Interviewer: The target is large ribosomal subunit protein bL9, from Bacteria candidate phyla.

Target sequence: MKLILTKDVQELGKEGETIEVKDGYARNWLIPQGFACIYNKTNLKIYEERKKVAERKLTKEKSKAETVKSRIESLSITVPMEAGENNRLFGSVSPGLISEALKREGYKIDHKFIIIDEPVKELGVYTVKICLHPDVYANLKVWVVSKEEI

Starting minibinder: QSKLLRRFRSNSEAAISILEEQLRLVEEADEEEAREGRFQIRRELRLALRLVKRFFRKLRKTDKEERRRARRLFNEFQRKVRALWRRAARRRRA

Structure prediction before any mutation:
């Protein structure tokens, strides 16, 4: 029986490939589980339409995140902190402080999506990561400066 | 001894890198976005200069060899800041 794979199946092929298998395997497992459909003009047309819709949705979701990433990466924020003469902060820069600074710039990003790899304990220039999507991370430039110099 | 110099170099290079990237984006943007971006970049250039100068002042109190290296790096930083300032002041040609 000739089938169109609708998902990657180990040892059989990749999504969209045409395969030939025993009828029982097709009818009792591959087709009911949604891994393949019968090869004919109707199913090929249906598969192509579903693939187009799925690709548009995936592209749209990732594209939205990439657009936000582009805007964030063109941005830099200023986090005023109290610091001593040795440039050491009296506190630390938290994801919450960065979230608030982003909010002032018009970006509503929950602090749990803001990733600071190492504690910021000194004045300086830093890059932090923002998770916008499982596959999309933005690098935000952060100026940690003295409150006295604002 | 070299901790202070590494921090100074790191902050100087990061600041310049950030500003260079932002200025490239502004130079590619339309005139309305570019105008706002150039204004913001000039403010950030002043901020970078103040921050890096604060680190430089710490290095002037170290040994003579580190002071000389810090002075050279600071002069290079200042030249890059002036170049970026001139670029940020330029308008897009029609």
């Amino acid at each position: 029986m000739k089938l169109i794979l609708t998902k990657d199946v180990q040892e059989l092929g990749k999504e969209g490939e045409t395969i030939e298998v025993k009828d029982g395997y097709a009818r009792n497992w591959l087709i009911p589980q949604g891994f393949a459909c019968i090869y004919n003009k109707t199913n090929l047309k249906i598969y192509e339409e579903r693939k187009k819709v799925a690709e548009r949705k995936l592209t749209k979701e990732k594209s939205k995140a990439e657009t936000v990433k582009s805007r964030i990466e063109s941005l830099s924020i200023t986090v005023p902190m109290e610091a001593g003469e040795n440039n050491r902060l009296f506190g630390s820069v938290s994801p919450g402080l960065i979230s608030e600074a982003l909010k002032r710039e018009g970006y509503k990003i929950d602090h749990k999506f803001i990733i600071i790899d190492e504690p910021v304990k000194e004045l300086g220039v830093y890059t932090v990561k923002i998770c916008l999507h499982p596959d999309v991370y933005a690098n935000l430039k952060v100026w940690v400066v003295s409150k006295e110099e604002i | 001894q070299s901790k202070l110099l590494r921090r100074f170099r790191s902050n100087s290079e990061a600041a310049i890198s950030i500003l260079e990237e932002q200025l490239r984006l502004v130079e590619e943007a339309d005139e309305e976005e570019a105008r706002e971006g150039r204004f913001q970049i000039r403010r950030e250039l002043r901020l970078a200069l103040r921050l890096v100068k604060r680190f430089f002042r710490k290095l002037r109190k170290t040994d003579k060899e580190e002071r000389r290296r810090a002075r050279r790096l600071f002069n290079e930083f200042q030249r890059k800041v002036r170049a970026l300032w001139r670029r940020a002041a330029r308008r897009r040609r029609a």

Designer: Every structure and outcome here is a computed prediction, with no binding measurements behind it.

Interviewer: The first trial is R43K. Arg43, on the binder's second helix, has no steady contact with the target. What happens?

Designer: The mutation is predicted to be neutral. Lys43 finds no lasting partner either, and the positive charge is unchanged. The starting sequence remains the best design so far.

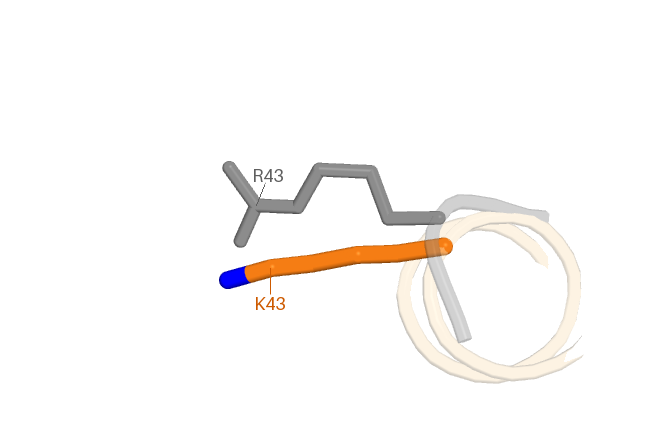
R43K with no target residue close enough to draw; close-ups show the old side chain in gray, the new in orange and target residues in blue. Dashes in these pictures mark polar contacts in a single prediction; the discussion ignores those that don't recur across predictions.

Interviewer: Next come E44A and L51K, on the same helix. Glu44 hydrogen-bonds to the target's Ser76, and Leu51 rests against its Leu123 and Gly124.

Designer: That variant is predicted to bind far worse, and it cannot be placed reliably on the target. Losing a hydrogen bond or putting a charge into a nonpolar contact could each be costly, but the pair doesn't separate them.

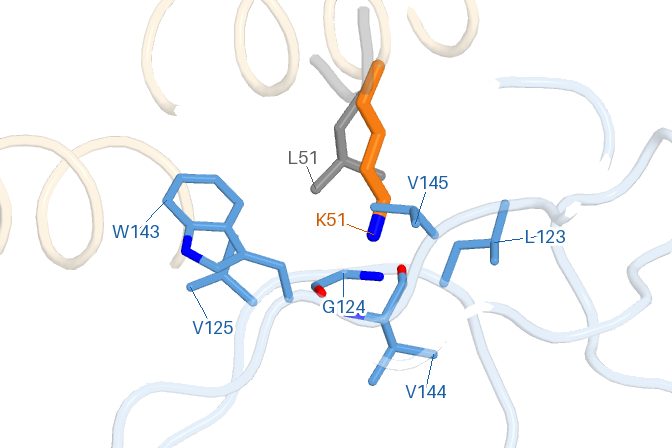
L51K laid onto the earlier design's pose, with target residues Leu123, Gly124, Val125 and Trp143.

Interviewer: What about Q40M? Gln40, also on the second helix, makes no consistent contact.

Designer: It is expected to hurt badly, and the binding pose becomes uncertain. Methionine gives up glutamine's polar amide, but the contacts don't explain so large a drop.

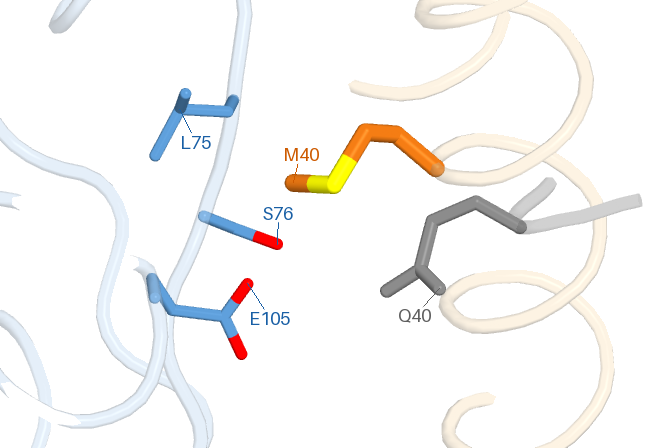
Q40M with target residues Leu75, Ser76 and Glu105.

Interviewer: G37F puts a ring one turn earlier, where Gly37 has no steady partner.

Designer: It scores far below the best design so far. Phe37 leans on the target's Ser74, while the binder's Gln40 reaches Leu75 and its Arg43 pairs with Glu105. Added contacts need not mean a better design, and these leave the loss unexplained.

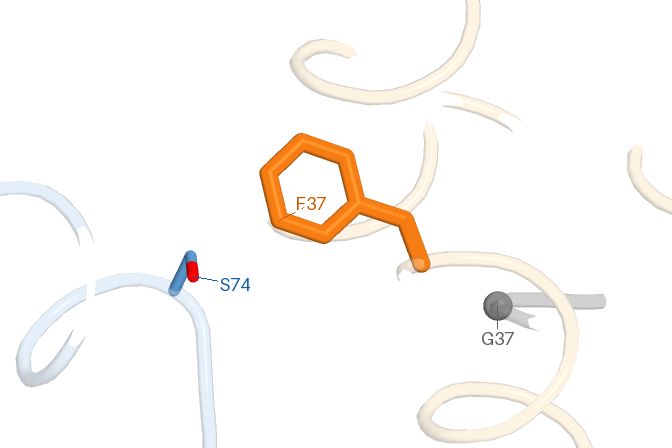
G37F with the target's Ser74.

Interviewer: On the first helix, A14V comes with A15H. Ala14 touches the target's Val125, and Ala15 its Trp143.

Designer: Together they are predicted to weaken binding greatly, leaving no trustworthy pose. The helix may lie too close to the target's strands for larger side chains, though neither mutation can be blamed individually.

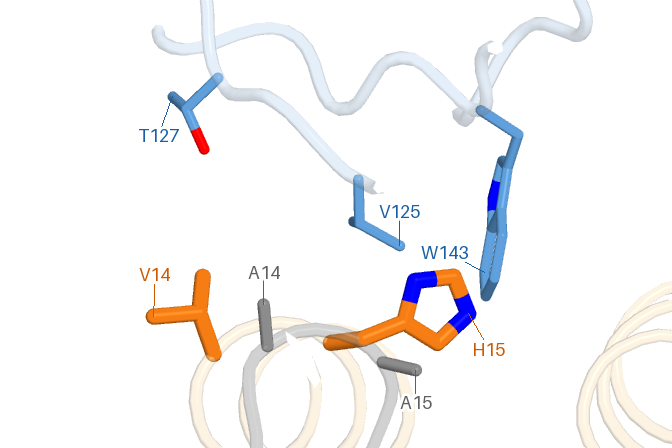
A14V and A15H laid onto the earlier design's pose, with target residues Val125, Thr127 and Trp143.

Interviewer: Now R7K with F55K. Arg7, on the first helix, packs and forms a salt bridge with the target's Glu122, and hydrogen-bonds to Tyr126 and the Leu123 backbone. Phe55, on the second, lies against Asn87, Glu122 and Leu123.

Designer: The pair is predicted to be strongly deleterious, and no dependable complex emerges. Lysine has neither arginine's broad hydrogen-bonding head nor phenylalanine's flat ring, so either loss could matter.

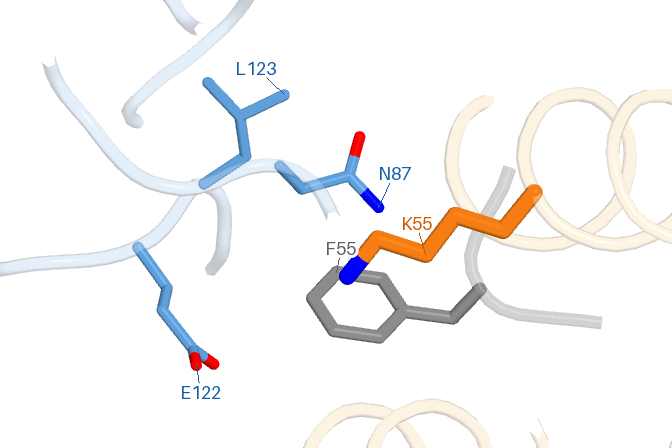
F55K with target residues Asn87, Glu122 and Leu123.

Interviewer: How does E21Y fare? Glu21 sits on the first helix without a stable target contact.

Designer: It scores far lower. Tyr21 only grazes the target's Glu73, and the binder's Phe55 loses touch with Glu122. Those small changes hardly account for the result.

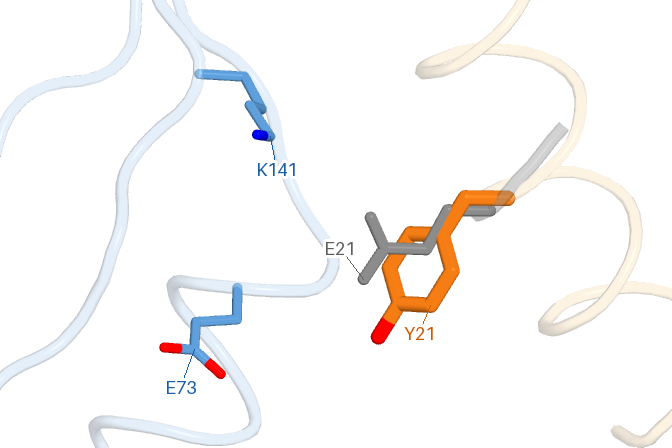
E21Y with target residues Glu73 and Lys141.

Interviewer: R54L is on the second helix. Arg54 hydrogen-bonds to the target's Asn87 and Gly84 backbone, packs against Asn87 and Leu123, and forms a salt bridge with Glu149.

Designer: Leucine there is expected to hurt severely, and the binder's placement is unclear. It can supply neither the hydrogen bonds nor the charge, which probably tie these parts of the target to the helix.

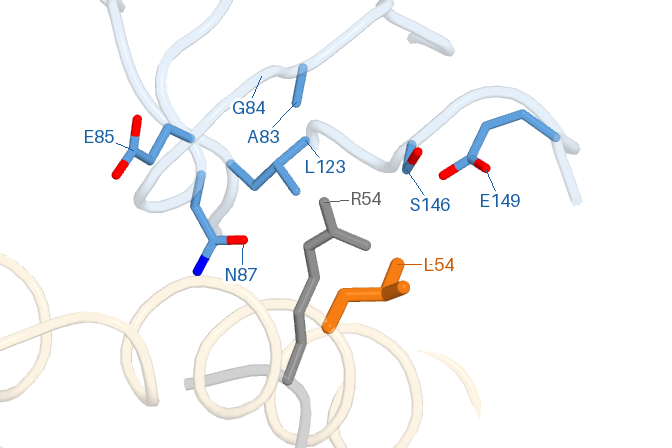
R54L with target residues including Gly84, Asn87, Leu123 and Glu149.

Interviewer: And F55R alone, replacing the ring that meets the target's Asn87, Glu122 and Leu123?

Designer: It is predicted to bind much worse, with no convincing pose. Although Glu122 is nearby, this spot seems to favor nonpolar packing over a positive charge. The starting sequence still stands.

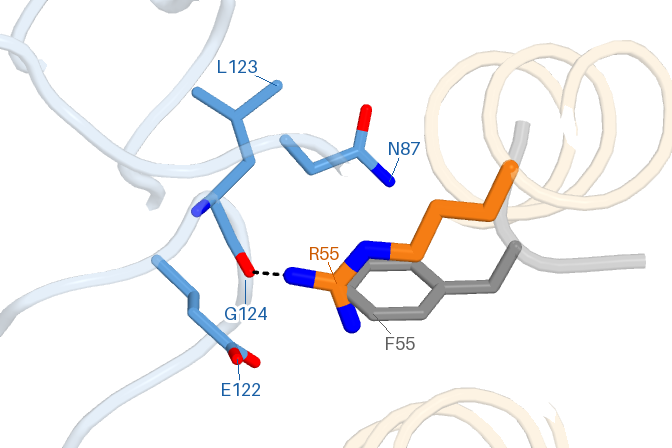
F55R with target residues Asn87, Glu122, Leu123 and Gly124.

Interviewer: Then R50I, on the second helix. Arg50 hydrogen-bonds to the backbone of the target's Glu149.

Designer: This is predicted to strengthen binding, and it becomes the best design so far. Ile50 packs against Glu149 instead. The binder's Ile18 gains contact with Trp143 and its Arg43 bonds to the Ser76 backbone, while Phe55 slips off Glu122. A compact nonpolar side chain may let the helix settle more snugly.

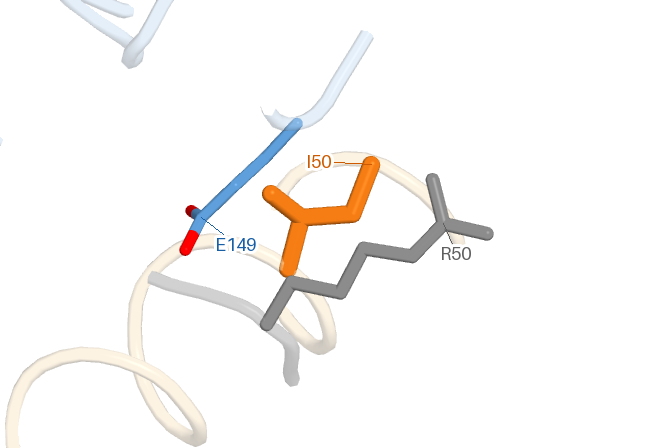
R50I with the target's Glu149.

Interviewer: With Ile50 carried forward, E36R reverses a charge on the second helix. Glu36 has no regular partner on the target.

Designer: It scores about level, so it isn't kept. Arg36 also stays unattached, which may explain why its charge matters little, though the binder's Lys58 now touches the target's Glu85.

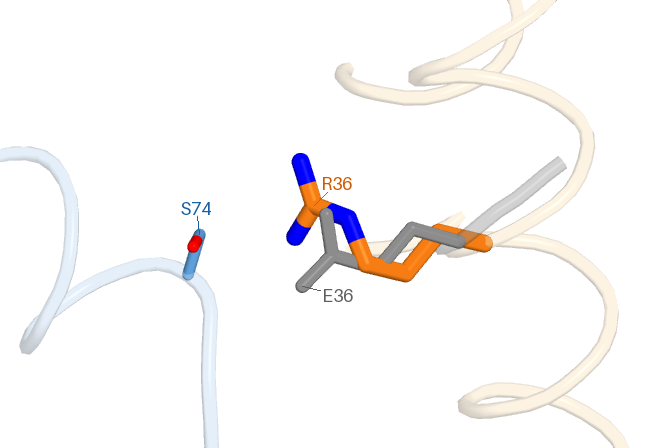
E36R with the target's Ser74.

Interviewer: What does A14P do, where the first helix's Ala14 meets the target's Val125?

Designer: It is predicted to be highly deleterious, and the pose is unresolved. Proline lacks the backbone hydrogen a helix needs, so it probably distorts this stretch of the binding face.

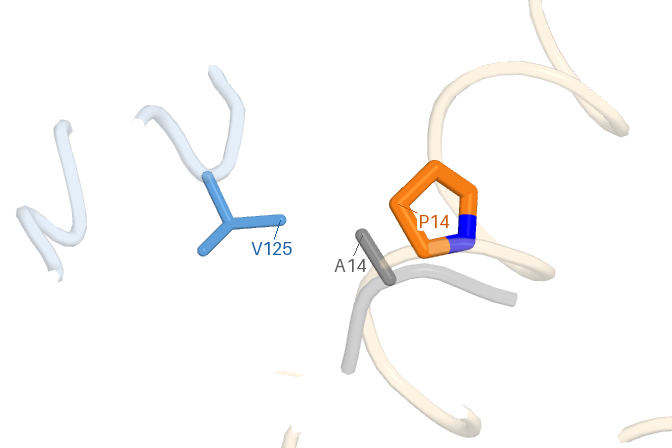
A14P with the target's Val125.

Interviewer: Next are E21I and I50K. The binder's Glu21 now just brushes the target's Lys141, and Ile50 rests on Glu149.

Designer: The combination scores far below the best design so far, without a reliable pose. Lysine might undo the nonpolar fit at position 50, but the earlier replacement of Glu21 also fared badly, so either could be responsible.

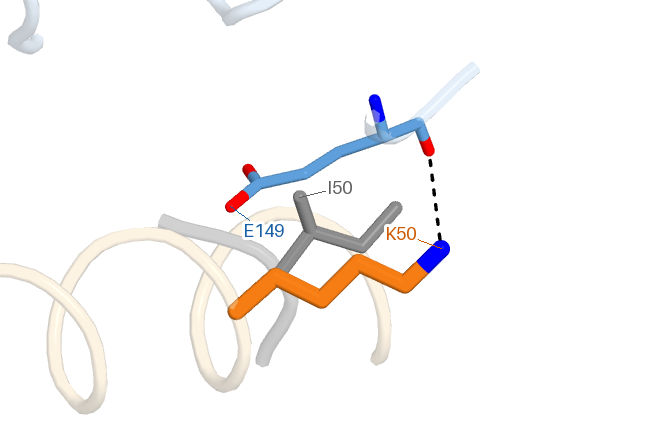
I50K with the target's Glu149.

Interviewer: Now E36R and R43K come together. The binder's Glu36 has no steady contact, while Arg43 by now hydrogen-bonds to the target's Thr78 and Ser76 backbone.

Designer: The pair is expected to help, and both join Ile50 in the best design so far. Lys43 keeps the Ser76 bond and trades Thr78 for a salt bridge with Glu105. The binder's Gln40 also bonds to the Ser76 backbone, and its Glu44 packs on Ser76 and pairs with Lys141, though Ala14 leaves Val125. Arg36 sits near the target's Arg71, a potentially repulsive pairing.

The richer polar network may explain the gain. Still, each mutation was predicted to be neutral alone, R43K before Ile50 was present, so neither earns sole credit.

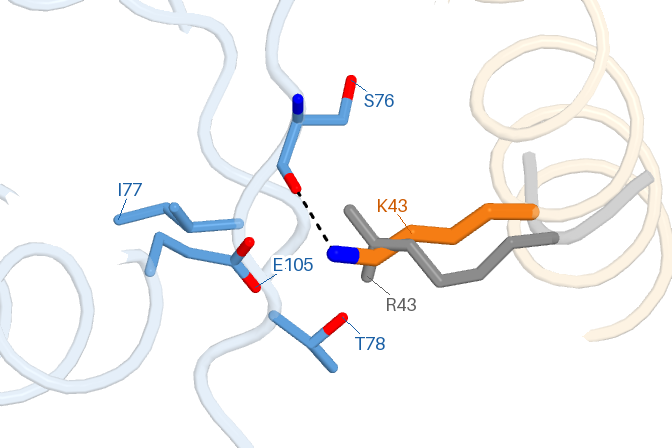
R43K with target residues Ser76, Ile77, Thr78 and Glu105.

Interviewer: K58Y is farther along the second helix, where Lys58 packs against the target's Glu85 and forms a salt bridge with it.

Designer: It is predicted to weaken binding and is set aside. Tyr58 touches Glu85 and Asn86 but has no charge to pair. The binder's Arg7 loses its hydrogen bonds to Leu123 and Tyr126, and Asn11 leaves Gly124. Those losses seem to outweigh new contacts from the binder's Gln22, Leu51 and Arg54.

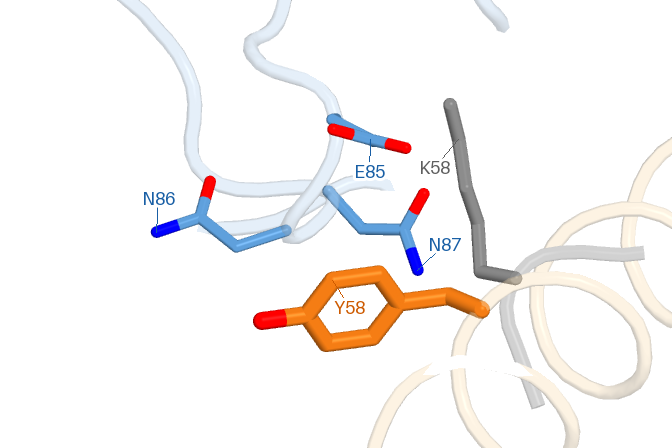
K58Y with target residues Glu85, Asn86 and Asn87.

Interviewer: And F55L? The binder's Phe55 currently lies against the target's Asn87 and Leu123.

Designer: That variant is predicted to bind worse. Leu55 keeps Asn87 but misses Leu123. The binder's Leu51 gains Trp143, while its Gln40, Ile50 and Arg54 lose packing on Leu75, Val145 and Ser146, respectively. Being nonpolar is apparently not enough here, and the ring's reach seems to count.

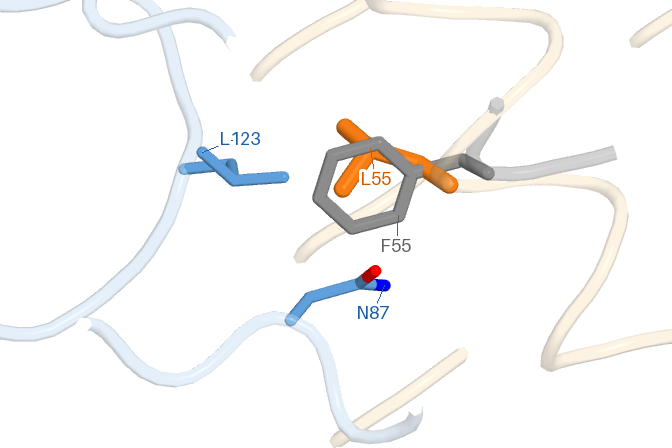
F55L with target residues Asn87 and Leu123.

Interviewer: Which design comes out best overall?

Designer: The one carrying E36R, R43K and R50I. It scores far above the start, with a confidently predicted interface.

Final sequence: QSKLLRRFRSNSEAAISILEEQLRLVEEADEEEARRGRFQIRKELRLALILVKRFFRKLRKTDKEERRRARRLFNEFQRKVRALWRRAARRRRA

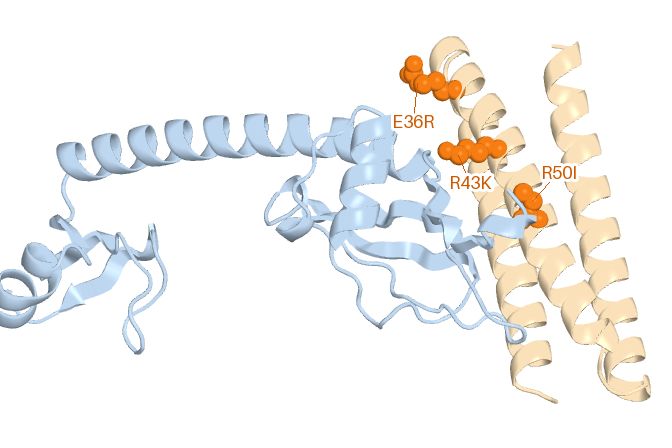
The final complex, with the target pale blue, the binder pale orange and side chains that differ from the start as orange spheres.

Interviewer: So what does this target want from a binder?

Designer: The predictions favor a nonpolar center with polar anchors around it. The binder's Ala15, Ile18, Leu47, Ala48 and Leu51 cover the target's Trp143 and its Leu123 to Val125 stretch. Position 50 does well with isoleucine, finally against Val145, and position 55 with phenylalanine against Asn87 and Leu123.

Around that center, they favor positive side chains facing the target's glutamates: Arg7 at Glu122, Lys43 at Glu105, Arg54 at Glu148 and Glu149, and Lys58 at Glu85. Both arginines add hydrogen bonds. The binder's Gln40 and Glu44 bond to Ser76, and Glu44 also pairs with Lys141.

The predictions argue against proline at binder position 14, a positive or smaller side chain at 55, and removing the charge at 54 or 58. Enlarging positions 14 and 15 together also fares poorly, as do Tyr21, Phe37 and Met40, so a position without steady contacts is not necessarily free to change.